# Side-chain replacements in an antibody Fv designed against TnpV

The target is the TnpV protein from Lachnospiraceae: MAIAISYHKGEYGMMYPNIEAEQEKLRLGKFGIMAMEYLEQNHRGRYQMLKMMGRLNEVLQPVEEEANQLLEATVKAYLKKHQPKQKDSTMEMWKIREQAQRTAEETVMAEVINKYH

The starting Fv, numbered sequentially along each chain, is: VH: EVQLQESGPSLVKPSQTLSLTCSVTGDSISSDEWSWIRKFPGNKLEYMGYIGSYGYKYYHPSLKSRISITRDTSKNQHYLQLSSVTTEDTATYYCANTRRGYWGEGTLVTVSA VL: DIVLTQSPATLSVTPGDSVSLSCRASQSVLLRLHWYQQKSHESPRLLIKYAILRASGIPSRFSGSGSGTDFTLSINSVETEDFGMYFCQQSRGDHRTFGGGTKLEIK

Predicted structure:
Amino acid sequence: MAIAISYHKGEYGMMYPNIEAEQEKLRLGKFGIMAMEYLEQNHRGRYQMLKMMGRLNEVLQPVEEEANQLLEATVKAYLKKHQPKQKDSTMEMWKIREQAQRTAEETVMAEVINKYH
Amino acid sequence: EVQLQESGPSLVKPSQTLSLTCSVTGDSISSDEWSWIRKFPGNKLEYMGYIGSYGYKYYHPSLKSRISITRDTSKNQHYLQLSSVTTEDTATYYCANTRRGYWGEGTLVTVSA
Amino acid sequence: DIVLTQSPATLSVTPGDSVSLSCRASQSVLLRLHWYQQKSHESPRLLIKYAILRASGIPSRFSGSGSGTDFTLSINSVETEDFGMYFCQQSRGDHRTFGGGTKLEIK
């Protein structure tokens, strides 16, 4: 991708590049993007500063990692507690796994994603 | 491979300020949480505090008036300062990133007249 | 202030035995409970994160279980390199705390 760089004048007379659309390639999965969206909606000033500095990946990749680890742990704990009554029922197992995923995602949203980063 | 190394004096006099440096290689300290933990004689561990993204800091309440955790991202180092030390501050001090399981080797600091 | 109480304080076993170490929190920490091993003159080594997830490079004989307030670290068929101190640590919120430890020693 060819990048055309424009500049704007910031504080103290320094020139800063205007490359907002292509300044930083995000290396985030689902949870990292959700955390970024939470930051943009709830902490817009911090979001804009991190975006301008090219530090969104740096701040959000640890959040992505934590979210995925907590999700995995929560799903495993749920599945251990909620086993099918009919041992070989494919339908019952699918329902249990779907519930585990939803419950775990709610926990991850509350405990990790919807926090100040 | 990420490595953390504590450095600083091994002997400090009471009422002085304990200053330690954590040097980090193999990862950047500009984000995530970077912590100081100490182990007292008798194997009791205390989570002293940490510095996180954009300078957010947390300190153990019992230390809040005496502790400062800072960083220098250009040197990839973070620092502990503990003022007005007493013999009760004698411990092995570790720097760590506990979220990822990274720990330094630890440095014994003795506070003695 | 979340107090973590580990029991027993000392556990004497023969290599090959299977053991369980307990950590009880004074209030719920959800799954934010982590287990460390510390041998003499070494730094703590992360064994289990989020109550049940083995850290990278940790042998499968180590496993964790529990949630909320009651947690267990299990070691199946203890090996000679496993003797040392074991600590639990909670990370619910900013004020993180450690348990008092369990010493695993040779009988």

All structures and outcomes are computed rather than measured, with each replacement judged by its predicted effect on the interface.

## 1. Light-chain isoleucine 52 to leucine

Light-chain Ile52, in CDR-L2, rests against target Ala73 and Lys76. With leucine in its place, predicted binding is weaker, and the starting design remains the incumbent. The mutant has no reliable pose, so a preference for branching near the backbone is only a possible explanation.

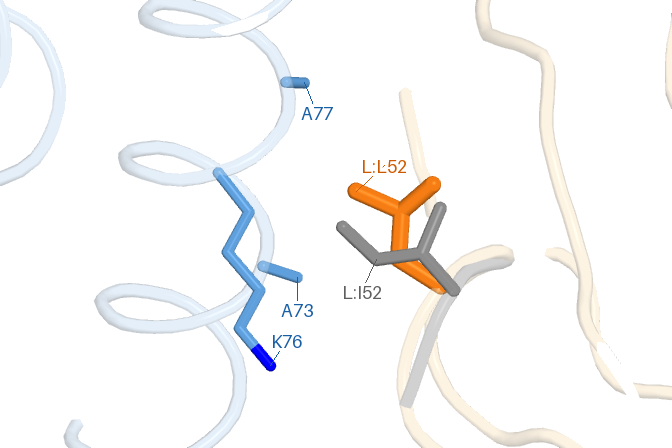
Light-chain isoleucine 52 (gray) to leucine (orange), overlaid on the incumbent's pose, with target Ala73, Lys76 and Ala77 (blue). Here and below, any dashes link polar atoms that lie close in one sampled model; the text follows the consensus of the predictions, so the two can differ.

## 2. Heavy-chain serine 30 to valine and arginine 99 to serine

Heavy-chain Ser30 (CDR-H1) hydrogen-bonds to target Glu58, while heavy-chain Arg99 (CDR-H3) forms a salt bridge with target Glu66. The double mutant underperforms in silico and cannot be placed with confidence. Each replacement removes a partner for a carboxylate, so either could be responsible.

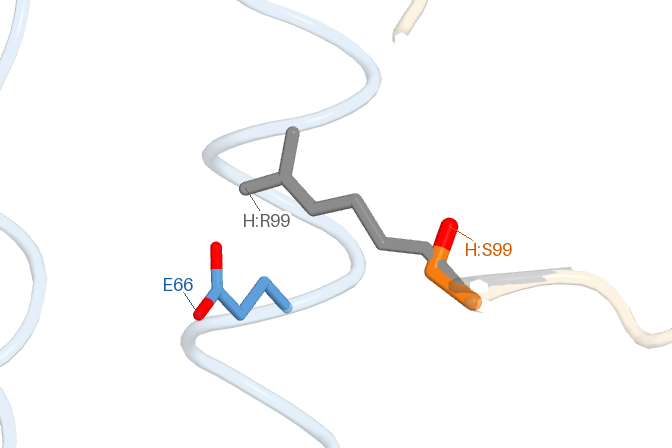
Heavy-chain arginine 99 to serine, overlaid on the incumbent's pose beside target Glu66.

## 3. Heavy-chain arginine 99 to serine

Here serine replaces only heavy-chain Arg99, the partner of target Glu66. This mutant also comes out behind. Its placement is uncertain, but a short, neutral serine probably cannot substitute for a long, positive side chain facing an acidic surface.

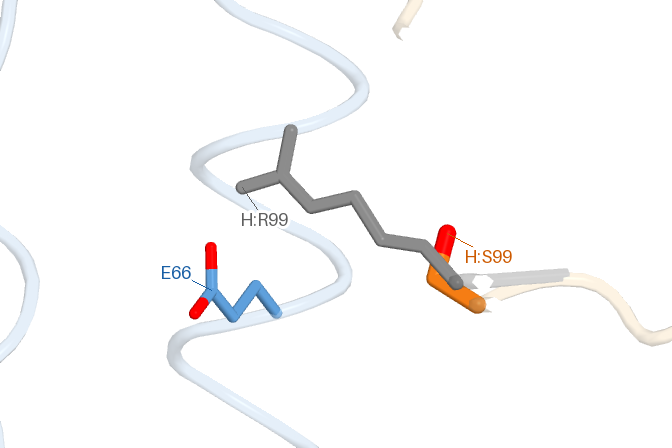
Heavy-chain arginine 99 to serine alone, overlaid on the incumbent's pose beside target Glu66.

## 4. Light-chain leucine 31 to phenylalanine

Light-chain Leu31, in CDR-L1, lies on a target helix at Ala73, Thr74 and Ala77. The phenylalanine mutant is predicted to bind worse. No dependable pose emerges; the ring may be too bulky where small target side chains let the helix approach closely.

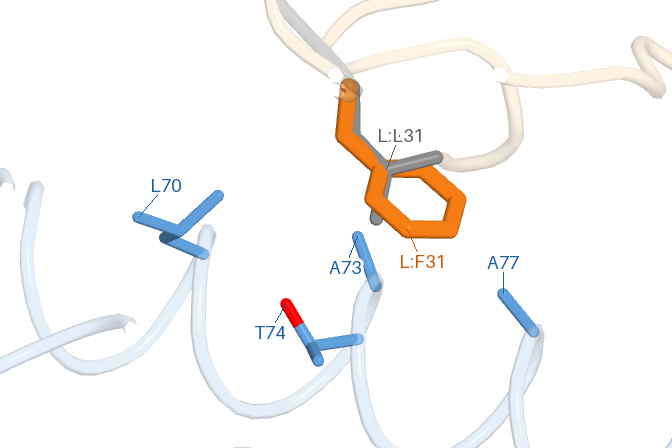
Light-chain leucine 31 to phenylalanine, superposed on the incumbent with target Leu70, Ala73, Thr74 and Ala77.

## 5. Light-chain leucine 31 to valine

Valine shortens the same side chain facing target Ala73, Thr74 and Ala77. Predicted binding is stronger, and this mutant becomes the incumbent. Valine keeps the first two contacts and gives up Ala77, while light-chain Arg32 gains contact with target Leu70. A smaller residue plausibly lets the loop settle against the helix.

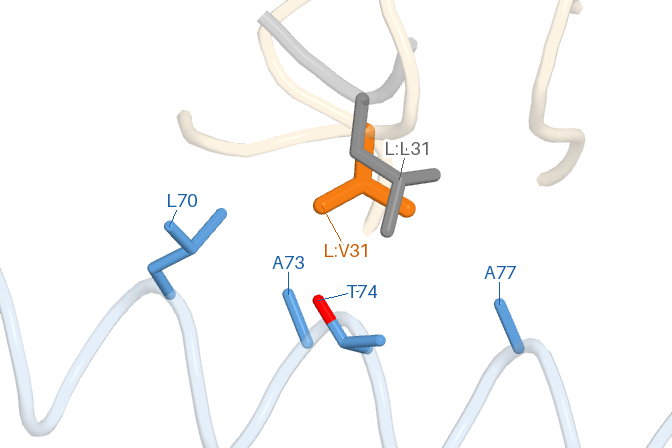
Light-chain leucine 31 to valine, with target Leu70, Ala73, Thr74 and Ala77.

## 6. Light-chain leucine 30 to lysine and valine 31 to isoleucine

Light-chain Leu30 touches target Glu111, and light-chain Val31 covers target Ala73 and Thr74. Replacing both makes predicted binding much weaker and leaves the pose unresolved. Isoleucine may restore unwelcome bulk, or lysine may fit poorly despite the nearby acid; their effects cannot be separated.

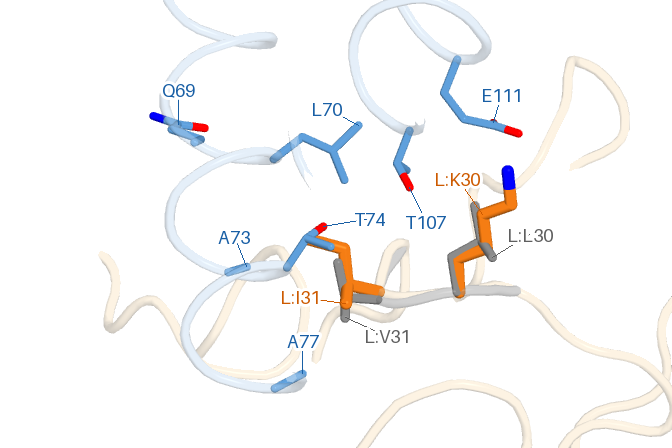
Light-chain leucine 30 to lysine and valine 31 to isoleucine, superposed on the incumbent near target Ala73, Thr74 and Glu111.

## 7. Light-chain leucine 30 to isoleucine

Light-chain Leu30, against target Glu111, changes to its isomer. Predicted binding is about the same, so the incumbent stays. Isoleucine keeps that contact and also reaches target Thr107, suggesting that either aliphatic shape fits.

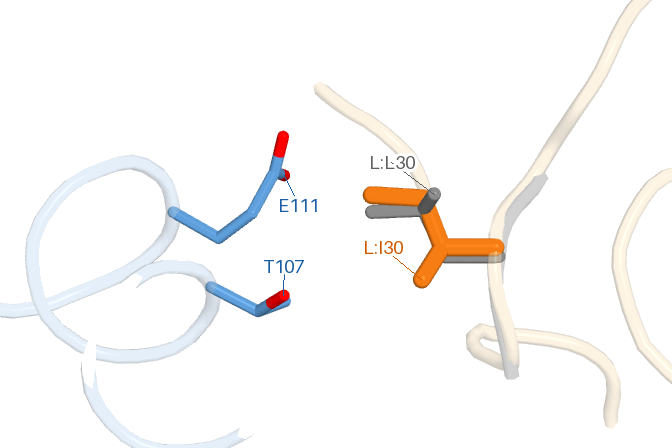
Light-chain leucine 30 to isoleucine, with target Thr107 and Glu111.

## 8. Light-chain lysine 49 to arginine

Light-chain Lys49 is a framework residue lying against target Gln69. The arginine mutant comes out level in the prediction and is not kept. Arginine only grazes Gln69, so retaining the positive charge may matter more than this contact.

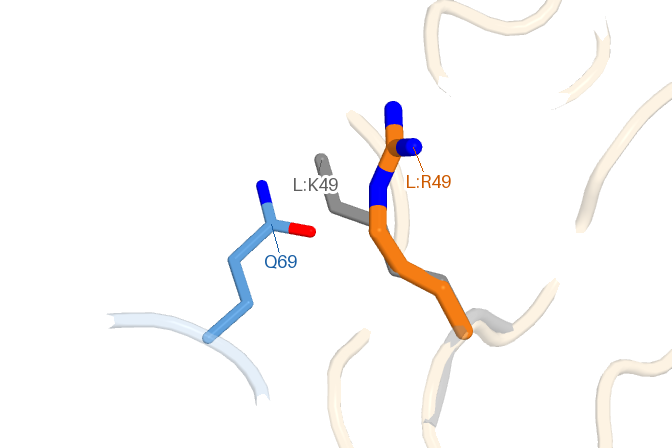
Light-chain lysine 49 to arginine, with target Gln69.

## 9. Light-chain tyrosine 50 to arginine and leucine 53 to alanine

In CDR-L2, light-chain Tyr50 covers target Gln69 and Leu70, and light-chain Leu53 meets target Gln69, Glu72 and Ala73. The mutant falls far behind in the prediction, with no trustworthy pose. Losing both the ring and the leucine probably strips much of the nonpolar cover from this helix.

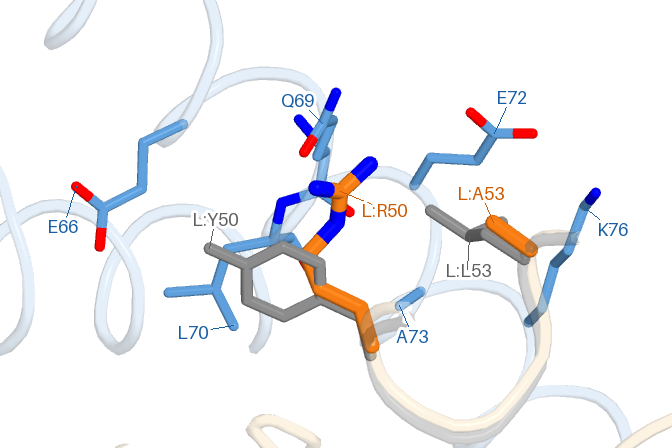
Light-chain tyrosine 50 to arginine and leucine 53 to alanine, superposed on the incumbent near target Gln69, Leu70, Glu72 and Ala73.

## 10. Heavy-chain serine 31 to glutamine and light-chain tyrosine 50 to methionine

Heavy-chain Ser31 abuts target Glu58, and light-chain Tyr50 lies over target Gln69 and Leu70. This pair is predicted to bind much worse, and its contacts are uncertain. A second large setback involving the tyrosine suggests that its ring matters, although neither mutant isolates it.

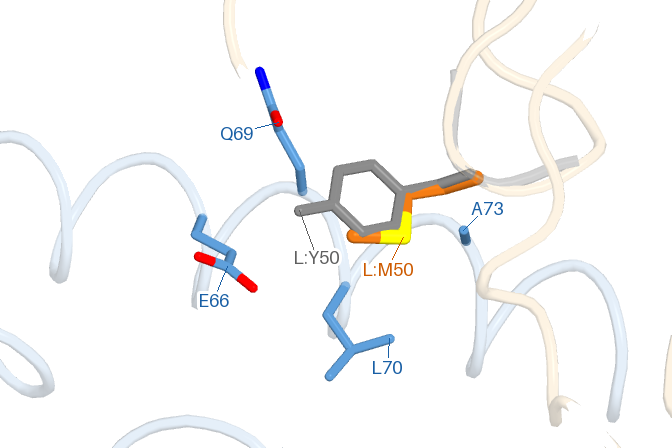
Light-chain tyrosine 50 to methionine, with target Glu66, Gln69, Leu70 and Ala73.

## 11. Light-chain leucine 53 to isoleucine

Light-chain Leu53 spans target Gln69, Glu72 and Ala73. Isoleucine underperforms the incumbent in silico. It loses the Ala73 contact, although light-chain Tyr50 gains a hydrogen bond to target Glu66. Leucine's branching, farther from the backbone, seems to suit this surface better.

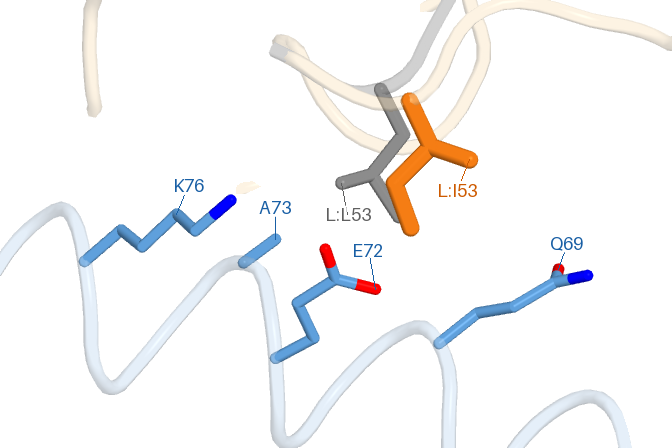
Light-chain leucine 53 to isoleucine, with target Gln69, Glu72, Ala73 and Lys76.

## 12. Heavy-chain tyrosine 54 to serine and light-chain isoleucine 52 to valine

Heavy-chain Tyr54 (CDR-H2) contacts target Arg46 and Tyr116, while light-chain Ile52 contacts target Ala73 and Lys76. The mutant comes out ahead in the prediction, and both replacements carry forward. Serine touches only Tyr116, whereas valine keeps both partners. Less bulk may ease the fit, but neither replacement can be credited alone.

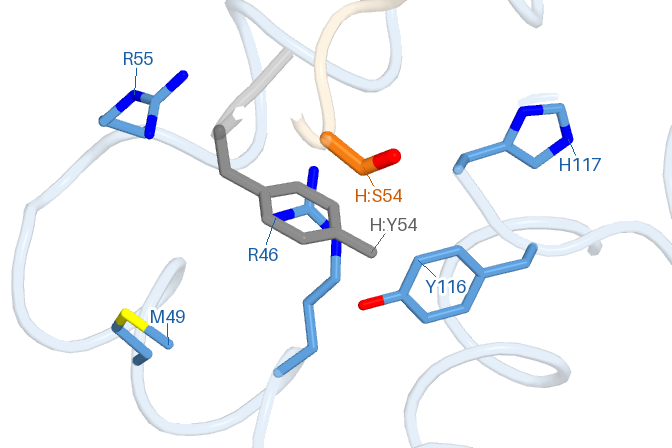
Heavy-chain tyrosine 54 to serine, near target Arg46, Tyr116 and His117.

## 13. Heavy-chain serine 31 to arginine and light-chain arginine 92 to serine

Heavy-chain Ser31 touches target Glu58, and light-chain Arg92 (CDR-L3) forms a salt bridge with target Glu111. Predicted binding is weaker than the incumbent's. The new arginine contacts target Glu58 and Pro62 and pairs with Glu65, but the new serine finds no lasting partner, and light-chain Val31 loses target Thr74. The added salt bridge apparently does not offset these losses.

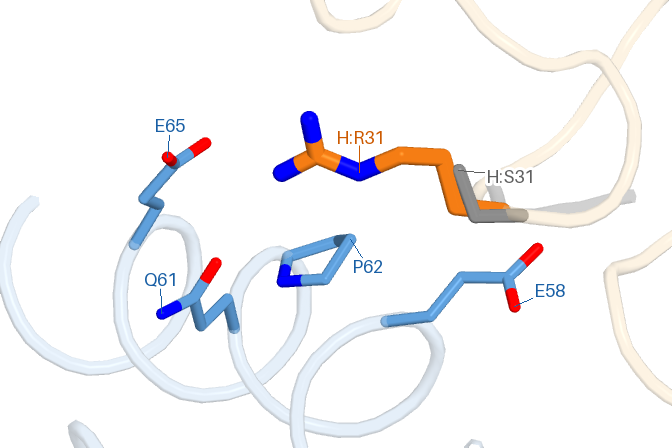
Heavy-chain serine 31 to arginine, with target Glu58, Gln61, Pro62 and Glu65.

## 14. Heavy-chain serine 54 to alanine

Alanine removes the hydroxyl of heavy-chain Ser54, next to target Tyr116. Predicted binding hardly changes, and serine stays. Alanine touches target Arg46 and Tyr116; elsewhere, light-chain Lys49 gains a hydrogen bond to target Gln69 and light-chain Leu53 loses target Lys76. The hydroxyl appears dispensable.

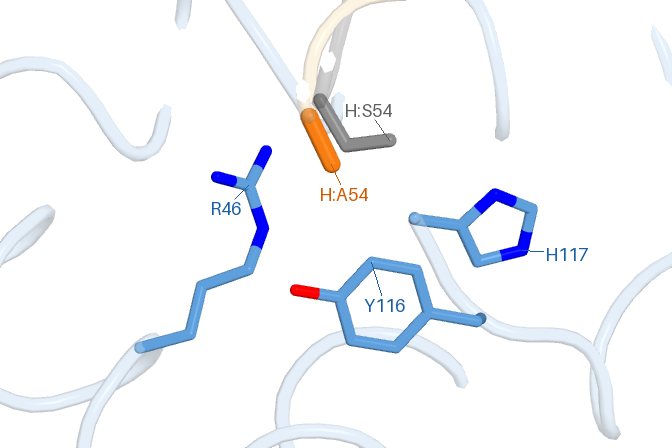
Heavy-chain serine 54 to alanine, with target Arg46, Tyr116 and His117.

## 15. Light-chain arginine 32 to methionine

Light-chain Arg32, in CDR-L1, forms salt bridges with target Glu66 and Glu111, hydrogen-bonds to the Glu111 backbone and touches Leu70. The methionine mutant outperforms the incumbent in silico by a wide margin and replaces it.

Methionine lies against target Leu70 and Glu111. Light-chain Lys49 now pairs with target Glu66 and hydrogen-bonds to Gln69, while heavy-chain Arg99 gains packing against Glu66. Heavy-chain Arg100 loses its salt bridge to target Glu65, and light-chain Leu53 loses target Lys76. A flexible nonpolar side chain probably suits Leu70 and avoids the cost of burying a charge, while lysine takes over at Glu66.

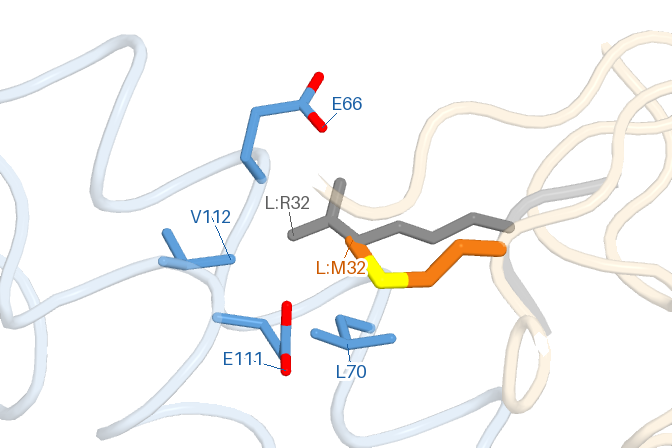
Light-chain arginine 32 to methionine, with target Glu66, Leu70, Glu111 and Val112.

## 16. Heavy-chain serine 54 to tyrosine and light-chain leucine 30 to proline

Heavy-chain Ser54 now touches target Arg46 and Tyr116, and light-chain Leu30 still meets target Glu111. The mutant is predicted to bind worse. Tyrosine adds contacts with target Leu39 and His117, including a backbone hydrogen bond to the latter, but proline makes no stable contact. Heavy-chain Ser53 gains a backbone hydrogen bond to target Arg46, while heavy-chain Ser30 loses one to target Arg55. The lost contacts may explain the result, as may repulsion from heavy-chain Arg71, now close to target Arg46.

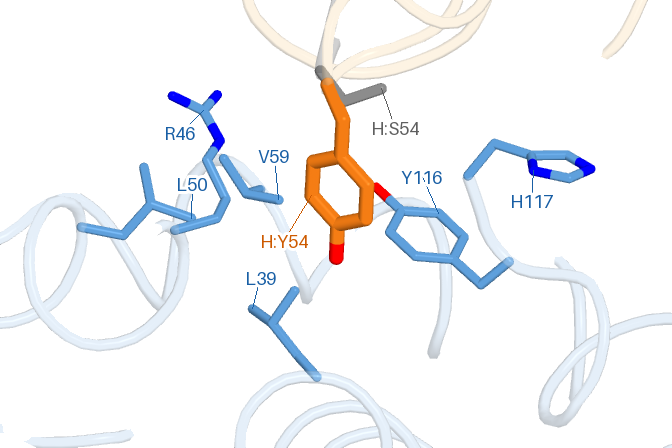
Heavy-chain serine 54 to tyrosine, near target Leu39, Arg46, Tyr116 and His117.

## 17. Heavy-chain aspartate 32 to asparagine

Heavy-chain Asp32, in CDR-H1, rests on target Pro62. Neutralizing it leaves predicted binding essentially unchanged, and the incumbent stands. Asparagine only brushes Pro62, while heavy-chain Arg100 regains its salt bridge with target Glu65; the two effects may cancel.

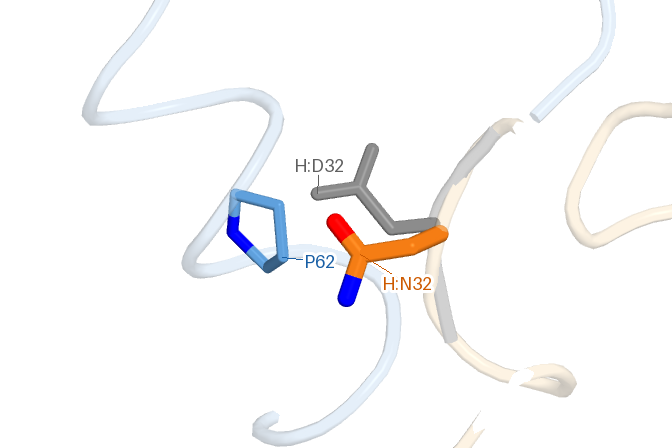
Heavy-chain aspartate 32 to asparagine, with target Pro62.

## What the predictions favor against TnpV

The best design carries heavy-chain Ser54 and light-chain Val31, Met32 and Val52. It has a confidently modelled interface and is predicted to bind much better than the start.

Its sequence is: VH: EVQLQESGPSLVKPSQTLSLTCSVTGDSISSDEWSWIRKFPGNKLEYMGYIGSSGYKYYHPSLKSRISITRDTSKNQHYLQLSSVTTEDTATYYCANTRRGYWGEGTLVTVSA VL: DIVLTQSPATLSVTPGDSVSLSCRASQSVLVMLHWYQQKSHESPRLLIKYAVLRASGIPSRFSGSGSGTDFTLSINSVETEDFGMYFCQQSRGDHRTFGGGTKLEIK

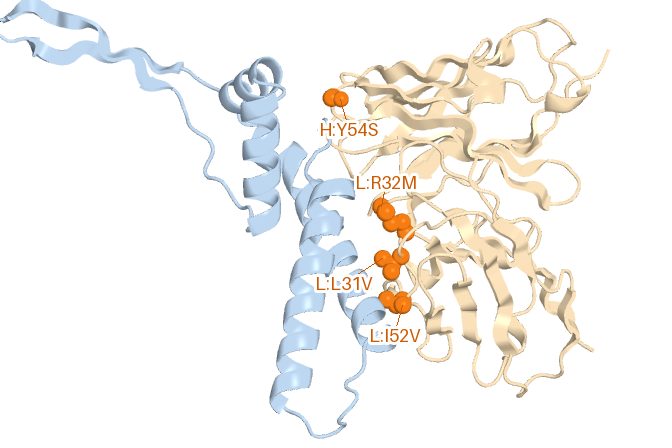
The final complex, with the target pale blue, the binder pale orange and side chains that differ from the start as orange spheres.

The predictions favor a snug, largely nonpolar light-chain surface over target Gln69 to Lys76. This means a small valine at 31, methionine rather than arginine at 32, leucine at 53 and probably tyrosine at 50. Valine or isoleucine suits light-chain position 52, and leucine or isoleucine suits 30.

Around this patch, the target's acids take positive or polar partners: light-chain Lys49 and heavy-chain Arg99 at Glu66, light-chain Arg92 at Glu111, and heavy-chain Ser28 and Ser30 at Glu58. A small residue suffices at heavy-chain position 54.

The predictions disfavor serine at heavy-chain 99 and, in the light chain, bulk at 31, leucine at 52 and isoleucine at 53. Extra contacts alone are a poor guide, since the largest predicted gain comes from replacing a salt-bridging arginine with a nonpolar side chain.